The target was the bacterial enzyme D,D-heptose 1,7-bisphosphate phosphatase: MLTWINSPPSGGDRYLFVDRDGVINVDDDAYIKTVDDYGFYAEALEALAWLKARRVGVIVISNQSGLNRGIIAWDDFWAIHESMVRGIREAGGDLLAAYYCPHRPDEGCSCRKPAPGMILAACNTYPITPETTYMIGDRTSDLLAAENAGCRGVLLDRSADGTELAPFEGADGSFDRFPGLLEAVHSIFSD

The starting binder was a nanobody: EVQVVESGGGLVQPGGSLRLSCAASGFTFDDADTFMGWYRQAPGNQHERVAIISHTGYTLYPDSVKGRFTISRDNAKNTGYLQMNSLKSEDTAVYYCATFDETDGRREYKYWGQGTQVTVSS

Co-folded model of the target and the binder:
Amino acid sequence: MLTWINSPPSGGDRYLFVDRDGVINVDDDAYIKTVDDYGFYAEALEALAWLKARRVGVIVISNQSGLNRGIIAWDDFWAIHESMVRGIREAGGDLLAAYYCPHRPDEGCSCRKPAPGMILAACNTYPITPETTYMIGDRTSDLLAAENAGCRGVLLDRSADGTELAPFEGADGSFDRFPGLLEAVHSIFSD
Amino acid sequence: EVQVVESGGGLVQPGGSLRLSCAASGFTFDDADTFMGWYRQAPGNQHERVAIISHTGYTLYPDSVKGRFTISRDNAKNTGYLQMNSLKSEDTAVYYCATFDETDGRREYKYWGQGTQVTVSS
Repeated sequence: MLTWINSPPSGGDRYLFVDRDGVINVDDDAYIKTVDDYGFYAEALEALAWLKARRVGVIVISNQSGLNRGIIAWDDFWAIHESMVRGIREAGGDLLAAYYCPHRPDEGCSCRKPAPGMILAACNTYPITPETTYMIGDRTSDLLAAENAGCRGVLLDRSADGTELAPFEGADGSFDRFPGLLEAVHSIFSD
Repeated sequence: EVQVVESGGGLVQPGGSLRLSCAASGFTFDDADTFMGWYRQAPGNQHERVAIISHTGYTLYPDSVKGRFTISRDNAKNTGYLQMNSLKSEDTAVYYCATFDETDGRREYKYWGQGTQVTVSS
């Protein structure tokens, strides 16, 4: 897995795991290959500023198989990451760390979601209590990675009208569901 | 066009066993970015996940079926199986197979079958 650790650390009173694509940035049926492909959800930037103010350490947990597939150049990947961190900071937010899995599904790694390896690595680095910590994602693999790590999954439904999706959402009525990151974190971290 | 078809449901007595099959076809997937799963719905209840398996064999079960149900997958045939042992009356439900296309670089697509009835009754 690839790791980025912020210096100085951001937050640390509480922790939150988030996916990158479809949570922080728009994820619209294409690989994000360069900085020009990367666009924030404005409400996600607001959420990250709100979390920083509450001393929540935000940790990115992201599958990026485009790297080992040879679709995303390594220099472009890190440029995207740096641009993401800069944009978050400019909006008043920050990240504590980011964990990326570059592997294809067939490489037999332990880090690609739904495997919990990236979440567990973060738990080995920071004093995270998994049972009270959330993973917010927009995919089934995010929710399963959370469960596999002993964390709580939260689904973001960016309201794609899924004409090709299953007509019945049976993937877990037990997961909380929100239309965006801001509403989700207000619910999770409200007193 | 992706198609998902379940089979193997039926009537069984408590303590009995059934094996469900899920045949998926019409994939345009790359590098096995697919999961197969089994969900169930009893009348008046929400859908409950009972098993998920990744292409590489990573599995997850809720406590309600852990140790009694086993999911498996034949990747060459794109077919999943659910072995259900020590069946209880509370396992009575319509069982749905699902496949999930989680290819990086596009949004997740979910494909569901029409369901197969499992009835556990003496």

All structures and binding effects here were computed, and none was tested experimentally. Numbering is sequential along each chain, not an antibody scheme.

The site combined a nonpolar patch around target Pro114 and Leu144 with a polar region around Ser65, Arg112 and Arg139. Binder Phe35 in CDR1 and Ile52, Tyr58 and Leu60 in CDR2 covered the patch, while CDR3 reached the polar region.

In trial 1, after changing phenylalanine 35 to tyrosine and aspartate 104 to tyrosine, predicted binding deteriorated. Binder Tyr35 added contacts with target Thr140 and Leu144, but position 104 gave up its hydrogen bonds to target Ser65 and Tyr31 and its salt bridge to Arg112, and the pose shifted. Losing that carboxylate was the likelier cost.

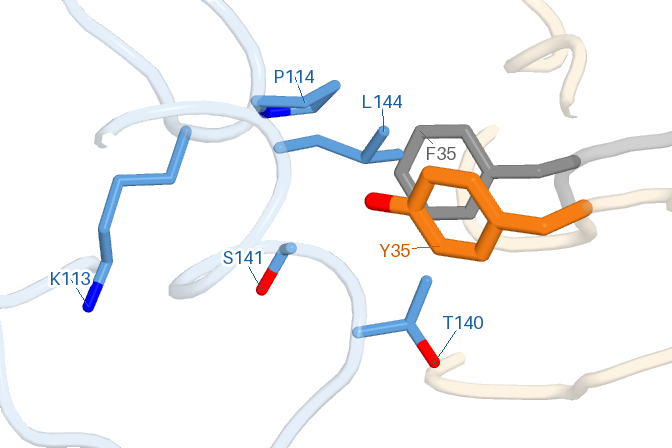
Phenylalanine 35 to tyrosine near target Pro114 and Leu144, with the old side chain gray, the new orange and the target blue. The close-ups each come from a single predicted structure, whose polar contacts are dashed; the text goes by what most predictions agree on, which may be fewer bonds.

Trial 2 changed alanine 32 to proline, leucine 60 to phenylalanine, glycine 105 to threonine and lysine 110 to tyrosine, and was predicted to outbind its parent, the best design so far. Binder Pro32 settled against target Pro105, and Phe60 reached beyond target Leu144 and Glu147 to Ser174 and Phe175. Binder Thr105 traded a backbone hydrogen bond for packing against target Ala30 and Tyr31, while binder Tyr110 stayed peripheral. Broader packing probably helped, and all four substitutions were carried forward.

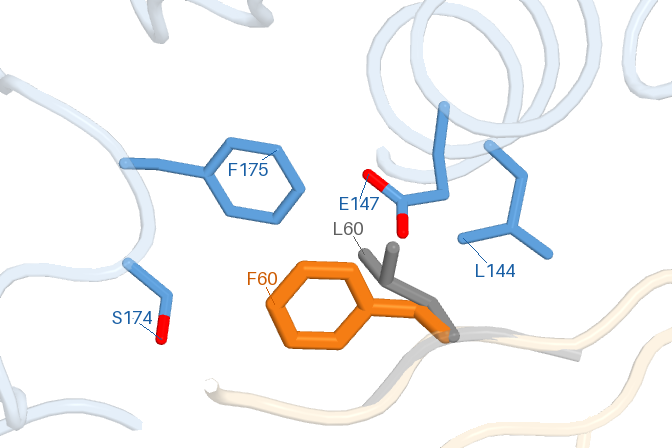
Leucine 60 to phenylalanine near target Leu144 and Phe175, with the old binder overlaid on the new pose.

In trial 3, aspartate 104 to tryptophan with arginine 107 to lysine appeared to compromise modelled binding. The bulky indole lost the bonds to target Ser65, Arg112 and Arg139, and the lysine, though still positive, did not keep the salt bridge to target Asp29.

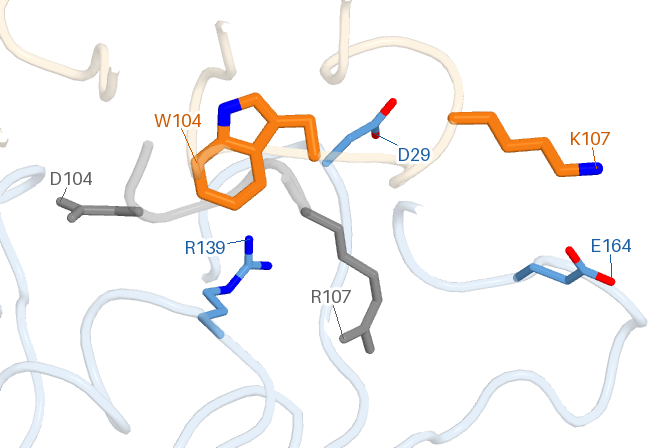
Aspartate 104 to tryptophan and arginine 107 to lysine near target Asp29 and Arg139, with the old binder overlaid on the new pose.

With isoleucine 52 to valine and serine 54 to aspartate in trial 4, the modelled complex seemed far more loosely bound. The valine kept target Leu144 but lost Thr140, the aspartate only grazed target Pro114, and binder Phe35 lost much of its packing. A charge beside a nonpolar proline ring may have been costly.

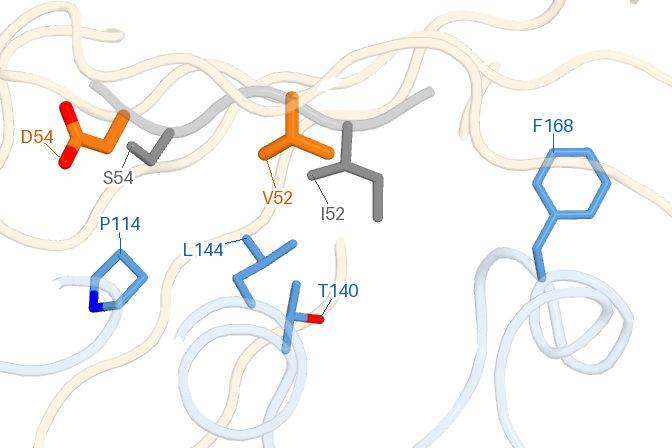
Isoleucine 52 to valine and serine 54 to aspartate near target Pro114, Thr140 and Leu144.

The trial 5 variant, with aspartate 33 to asparagine, phenylalanine 35 to methionine, arginine 107 to asparagine and tyrosine 109 to histidine, was predicted to lose much affinity. It removed the charges paired with target Arg112 and Asp29, along with the ring covering target Pro114. No reliable pose emerged to show which loss mattered.

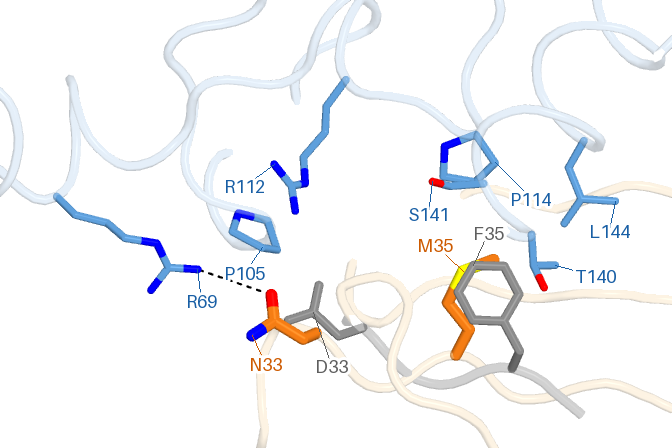
Phenylalanine 35 to methionine and aspartate 33 to asparagine near target Arg112 and Pro114.

In trial 6, changing aspartate 33 to glutamate and phenylalanine 35 to tyrosine was expected to tighten binding, giving a new parent. Binder Glu33 stayed against target Pro105 without the salt bridge to Arg112, and binder Tyr35 kept target Pro114, Thr140 and Leu144 but not Ser141. These contacts did not explain the gain, though the result pointed to position 104 as the trouble in trial 1.

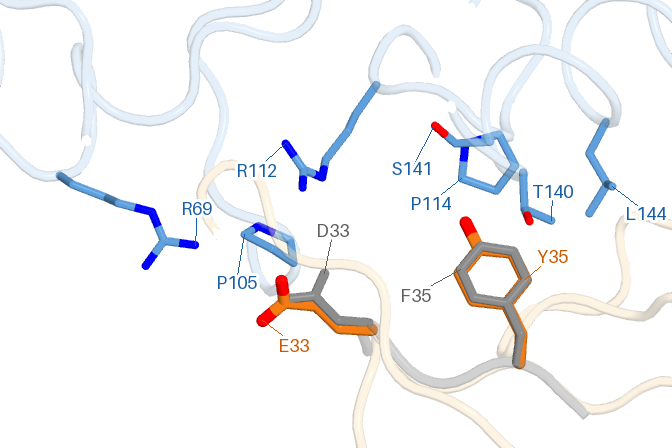
Phenylalanine 35 to tyrosine and aspartate 33 to glutamate near target Pro105, Arg112 and Pro114.

After trial 7 changed proline 32 to tyrosine, tyrosine 35 to lysine, threonine 59 to alanine and glutamate 102 to histidine, predicted binding deteriorated sharply. The binder could not be placed with confidence. One plausible cause was a charged lysine replacing the ring against target Pro114 and Leu144.

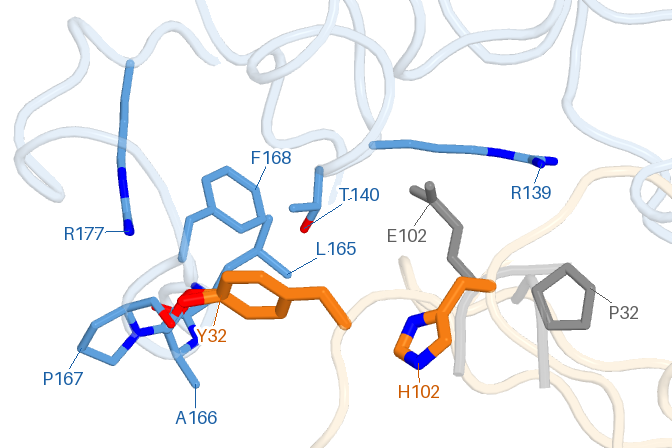
Glutamate 102 to histidine and proline 32 to tyrosine, shown with target Arg139, Thr140 and Phe168.

With tyrosine 58 to phenylalanine and aspartate 104 to methionine, trial 8 was predicted to fall far short of the parent. The pose shifted, and binder Phe58 lost target Pro114. Methionine, unable to form a salt bridge, left target Ser65 and Arg112 for Thr140 and Leu143, suggesting that the aspartate had helped anchor CDR3.

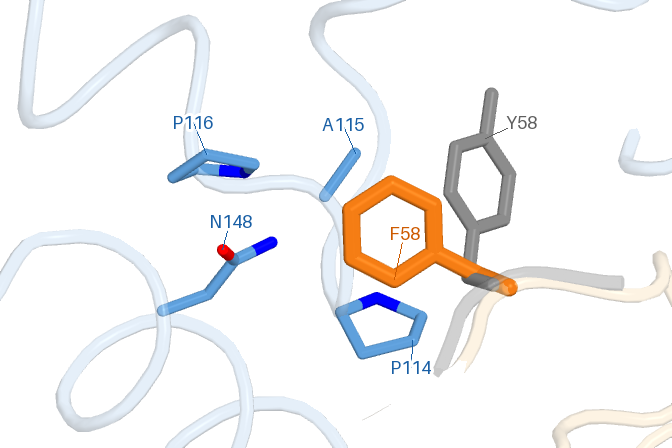
Tyrosine 58 to phenylalanine near target Pro114 and Asn148, with the old binder overlaid on the new pose.

In trial 9, glutamate 33 to arginine with threonine 105 to phenylalanine severely compromised computed binding. The arginine may have been repelled by target Arg112, or the ring may have crowded the target loop from Asp29 to Tyr31, where threonine had rested. Without a dependable pose, both ideas remained conjecture.

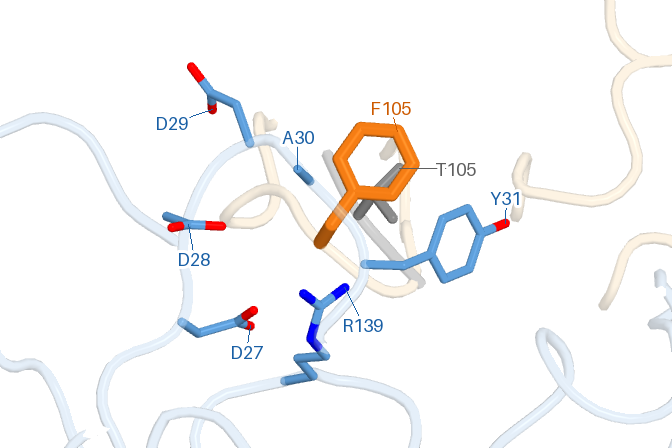
Threonine 105 to phenylalanine near target Asp29, Ala30 and Tyr31.

Trial 10 combined phenylalanine 60 to asparagine, aspartate 101 to arginine, glutamate 102 to threonine and arginine 106 to glutamate, and the modelled complex seemed looser. Binder Asn60 hydrogen-bonded to target Glu147 but lost Phe175, and other CDR2 contacts fell away. Binder Thr102 lost the hydrogen bonds to target Thr140 and Ser141, position 101 still had no steady partner, and position 106 kept its backbone bond. Weaker CDR2 packing was a plausible cause.

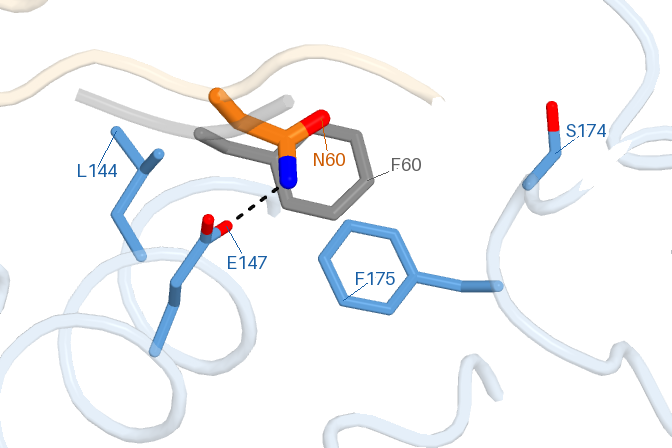
Phenylalanine 60 to asparagine near target Leu144, Glu147 and Phe175.

The trial 11 variant, with isoleucine 52 to valine and glutamate 102 to serine, was predicted to gain affinity and became the parent. Both smaller side chains lost target Thr140, and the serine also lost Ser141. Elsewhere, however, binder Glu33 gained a salt bridge to target Arg112, and binder Asp104 bonded to the backbone of target Ser65, so the trimming may have let the loops settle. The valine's acceptance here cast suspicion on binder Asp54 in trial 4.

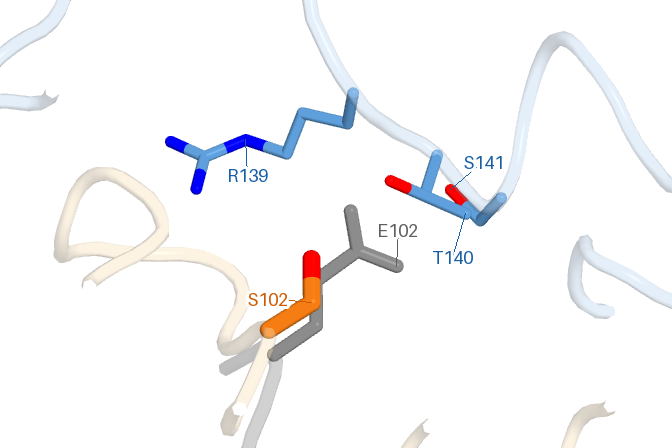
Glutamate 102 to serine near target Arg139, Thr140 and Ser141.

In trial 12, changing phenylalanine 60 to methionine and arginine 107 to tyrosine was expected to make binding much weaker. No trustworthy pose was found. In the parent, the arginine had only brushed the target while the ring lay against target Leu143, Leu144 and Glu147, so the ring seemed the greater loss.

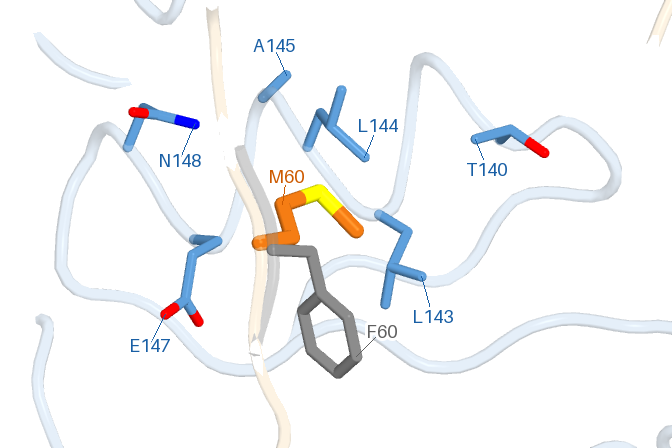
Phenylalanine 60 to methionine near target Leu143, Leu144 and Glu147, with the variant overlaid on the earlier pose.

After tyrosine 61 to lysine and tyrosine 109 to valine in trial 13, predicted binding worsened. Neither tyrosine had made much contact, yet binder Phe60 lost target Leu143 and binder Glu108 lost target Arg139. The rings may have supported their neighbors.

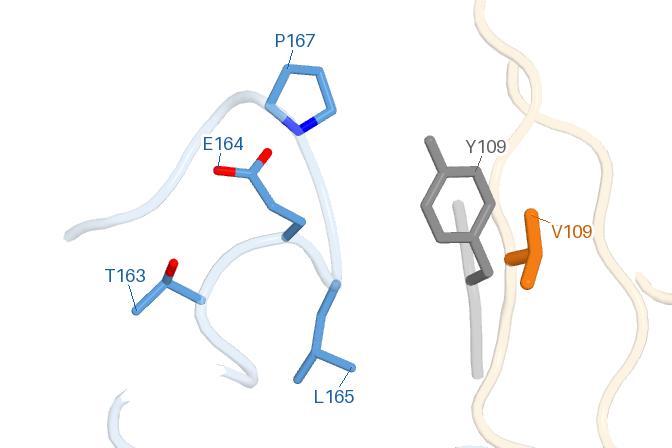
Tyrosine 109 to valine near target Thr163 and Pro167.

With proline 32 to leucine and phenylalanine 60 to valine, trial 14 was predicted to underperform the parent by a wide margin. The leucine kept target Pro105 and added Asp106, but both the valine and binder Arg49 lost target Leu143. Valine was probably too short to stand in for the ring.

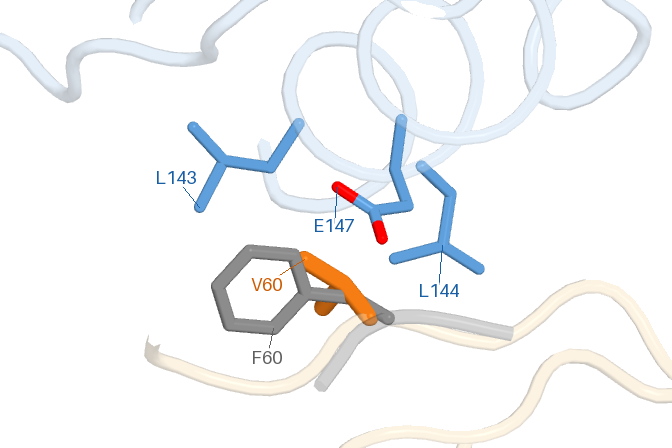
Phenylalanine 60 to valine near target Leu143, Leu144 and Glu147.

In trial 15, tyrosine 35 to leucine with arginine 107 to glutamine appeared to impair modelled binding greatly. Position 107 stayed marginal, while the leucine merely skimmed target Pro114 and Leu144. The pose shifted and binder Glu33 lost target Arg112, suggesting that the broad ring had helped seat CDR1.

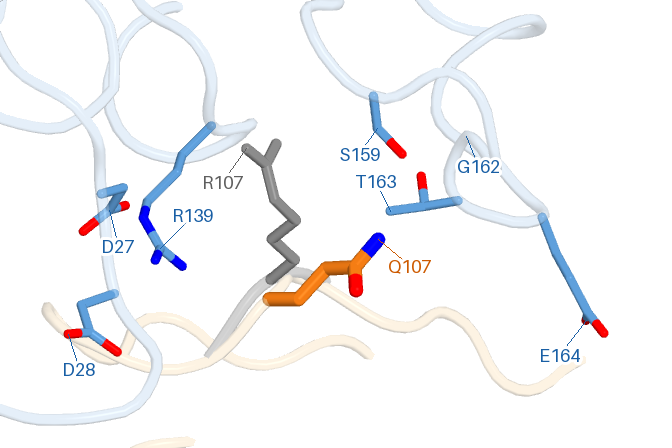
Arginine 107 to glutamine near target Arg139, Ser159 and Thr163.

With tyrosine 35 to leucine and phenylalanine 60 to histidine in trial 16, the computed complex seemed much more loosely bound. The leucine again made little contact, and the histidine hydrogen-bonded to target Glu147 but lost Leu143. The new polar bond apparently could not offset the lost packing.

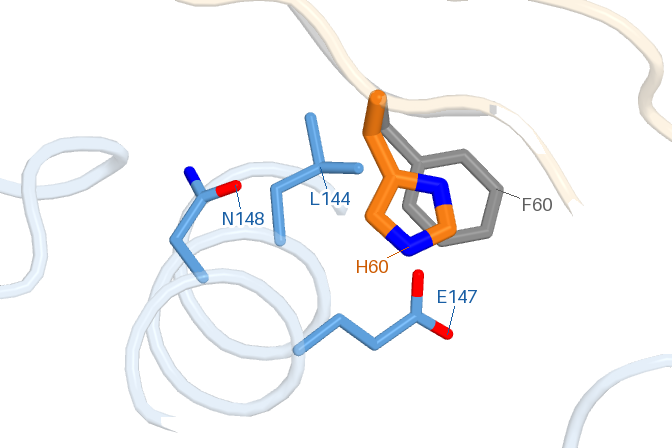
Phenylalanine 60 to histidine near target Leu144 and Glu147, with the old binder overlaid on the new pose.

The best design came from trial 11, retained the substitutions of trials 2 and 6, and was predicted to bind far better than the start: EVQVVESGGGLVQPGGSLRLSCAASGFTFDDPETYMGWYRQAPGNQHERVAVISHTGYTFYPDSVKGRFTISRDNAKNTGYLQMNSLKSEDTAVYYCATFDSTDTRREYYYWGQGTQVTVSS

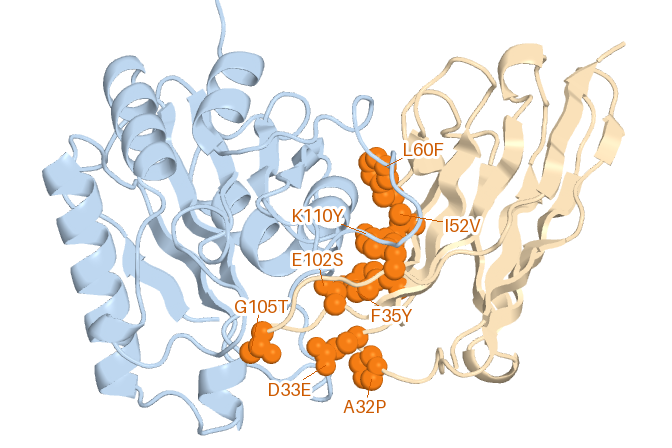
The final complex, with the target pale blue, the binder pale orange and the substituted side chains as orange spheres.

The predictions favored aromatic rings on the nonpolar patch, with binder Tyr35 and Tyr58 against target Pro114 and binder Phe60 against target Leu143 and Leu144, accompanied by small, uncharged side chains at 52 and 54. In the polar region they favored acids, with binder Glu33 and Asp104 facing target Arg112 and the aspartate also bonding to target Ser65. Compact binder Pro32 and Thr105 packed against target loops, and serine sufficed at 102.

Because substitutions always came in groups, these preferences remained inferences. The predictions argued against aliphatic or strongly polar replacements at binder positions 35 and 60, bulky uncharged residues at 104, an acid at 54 and loss of the acid at 33.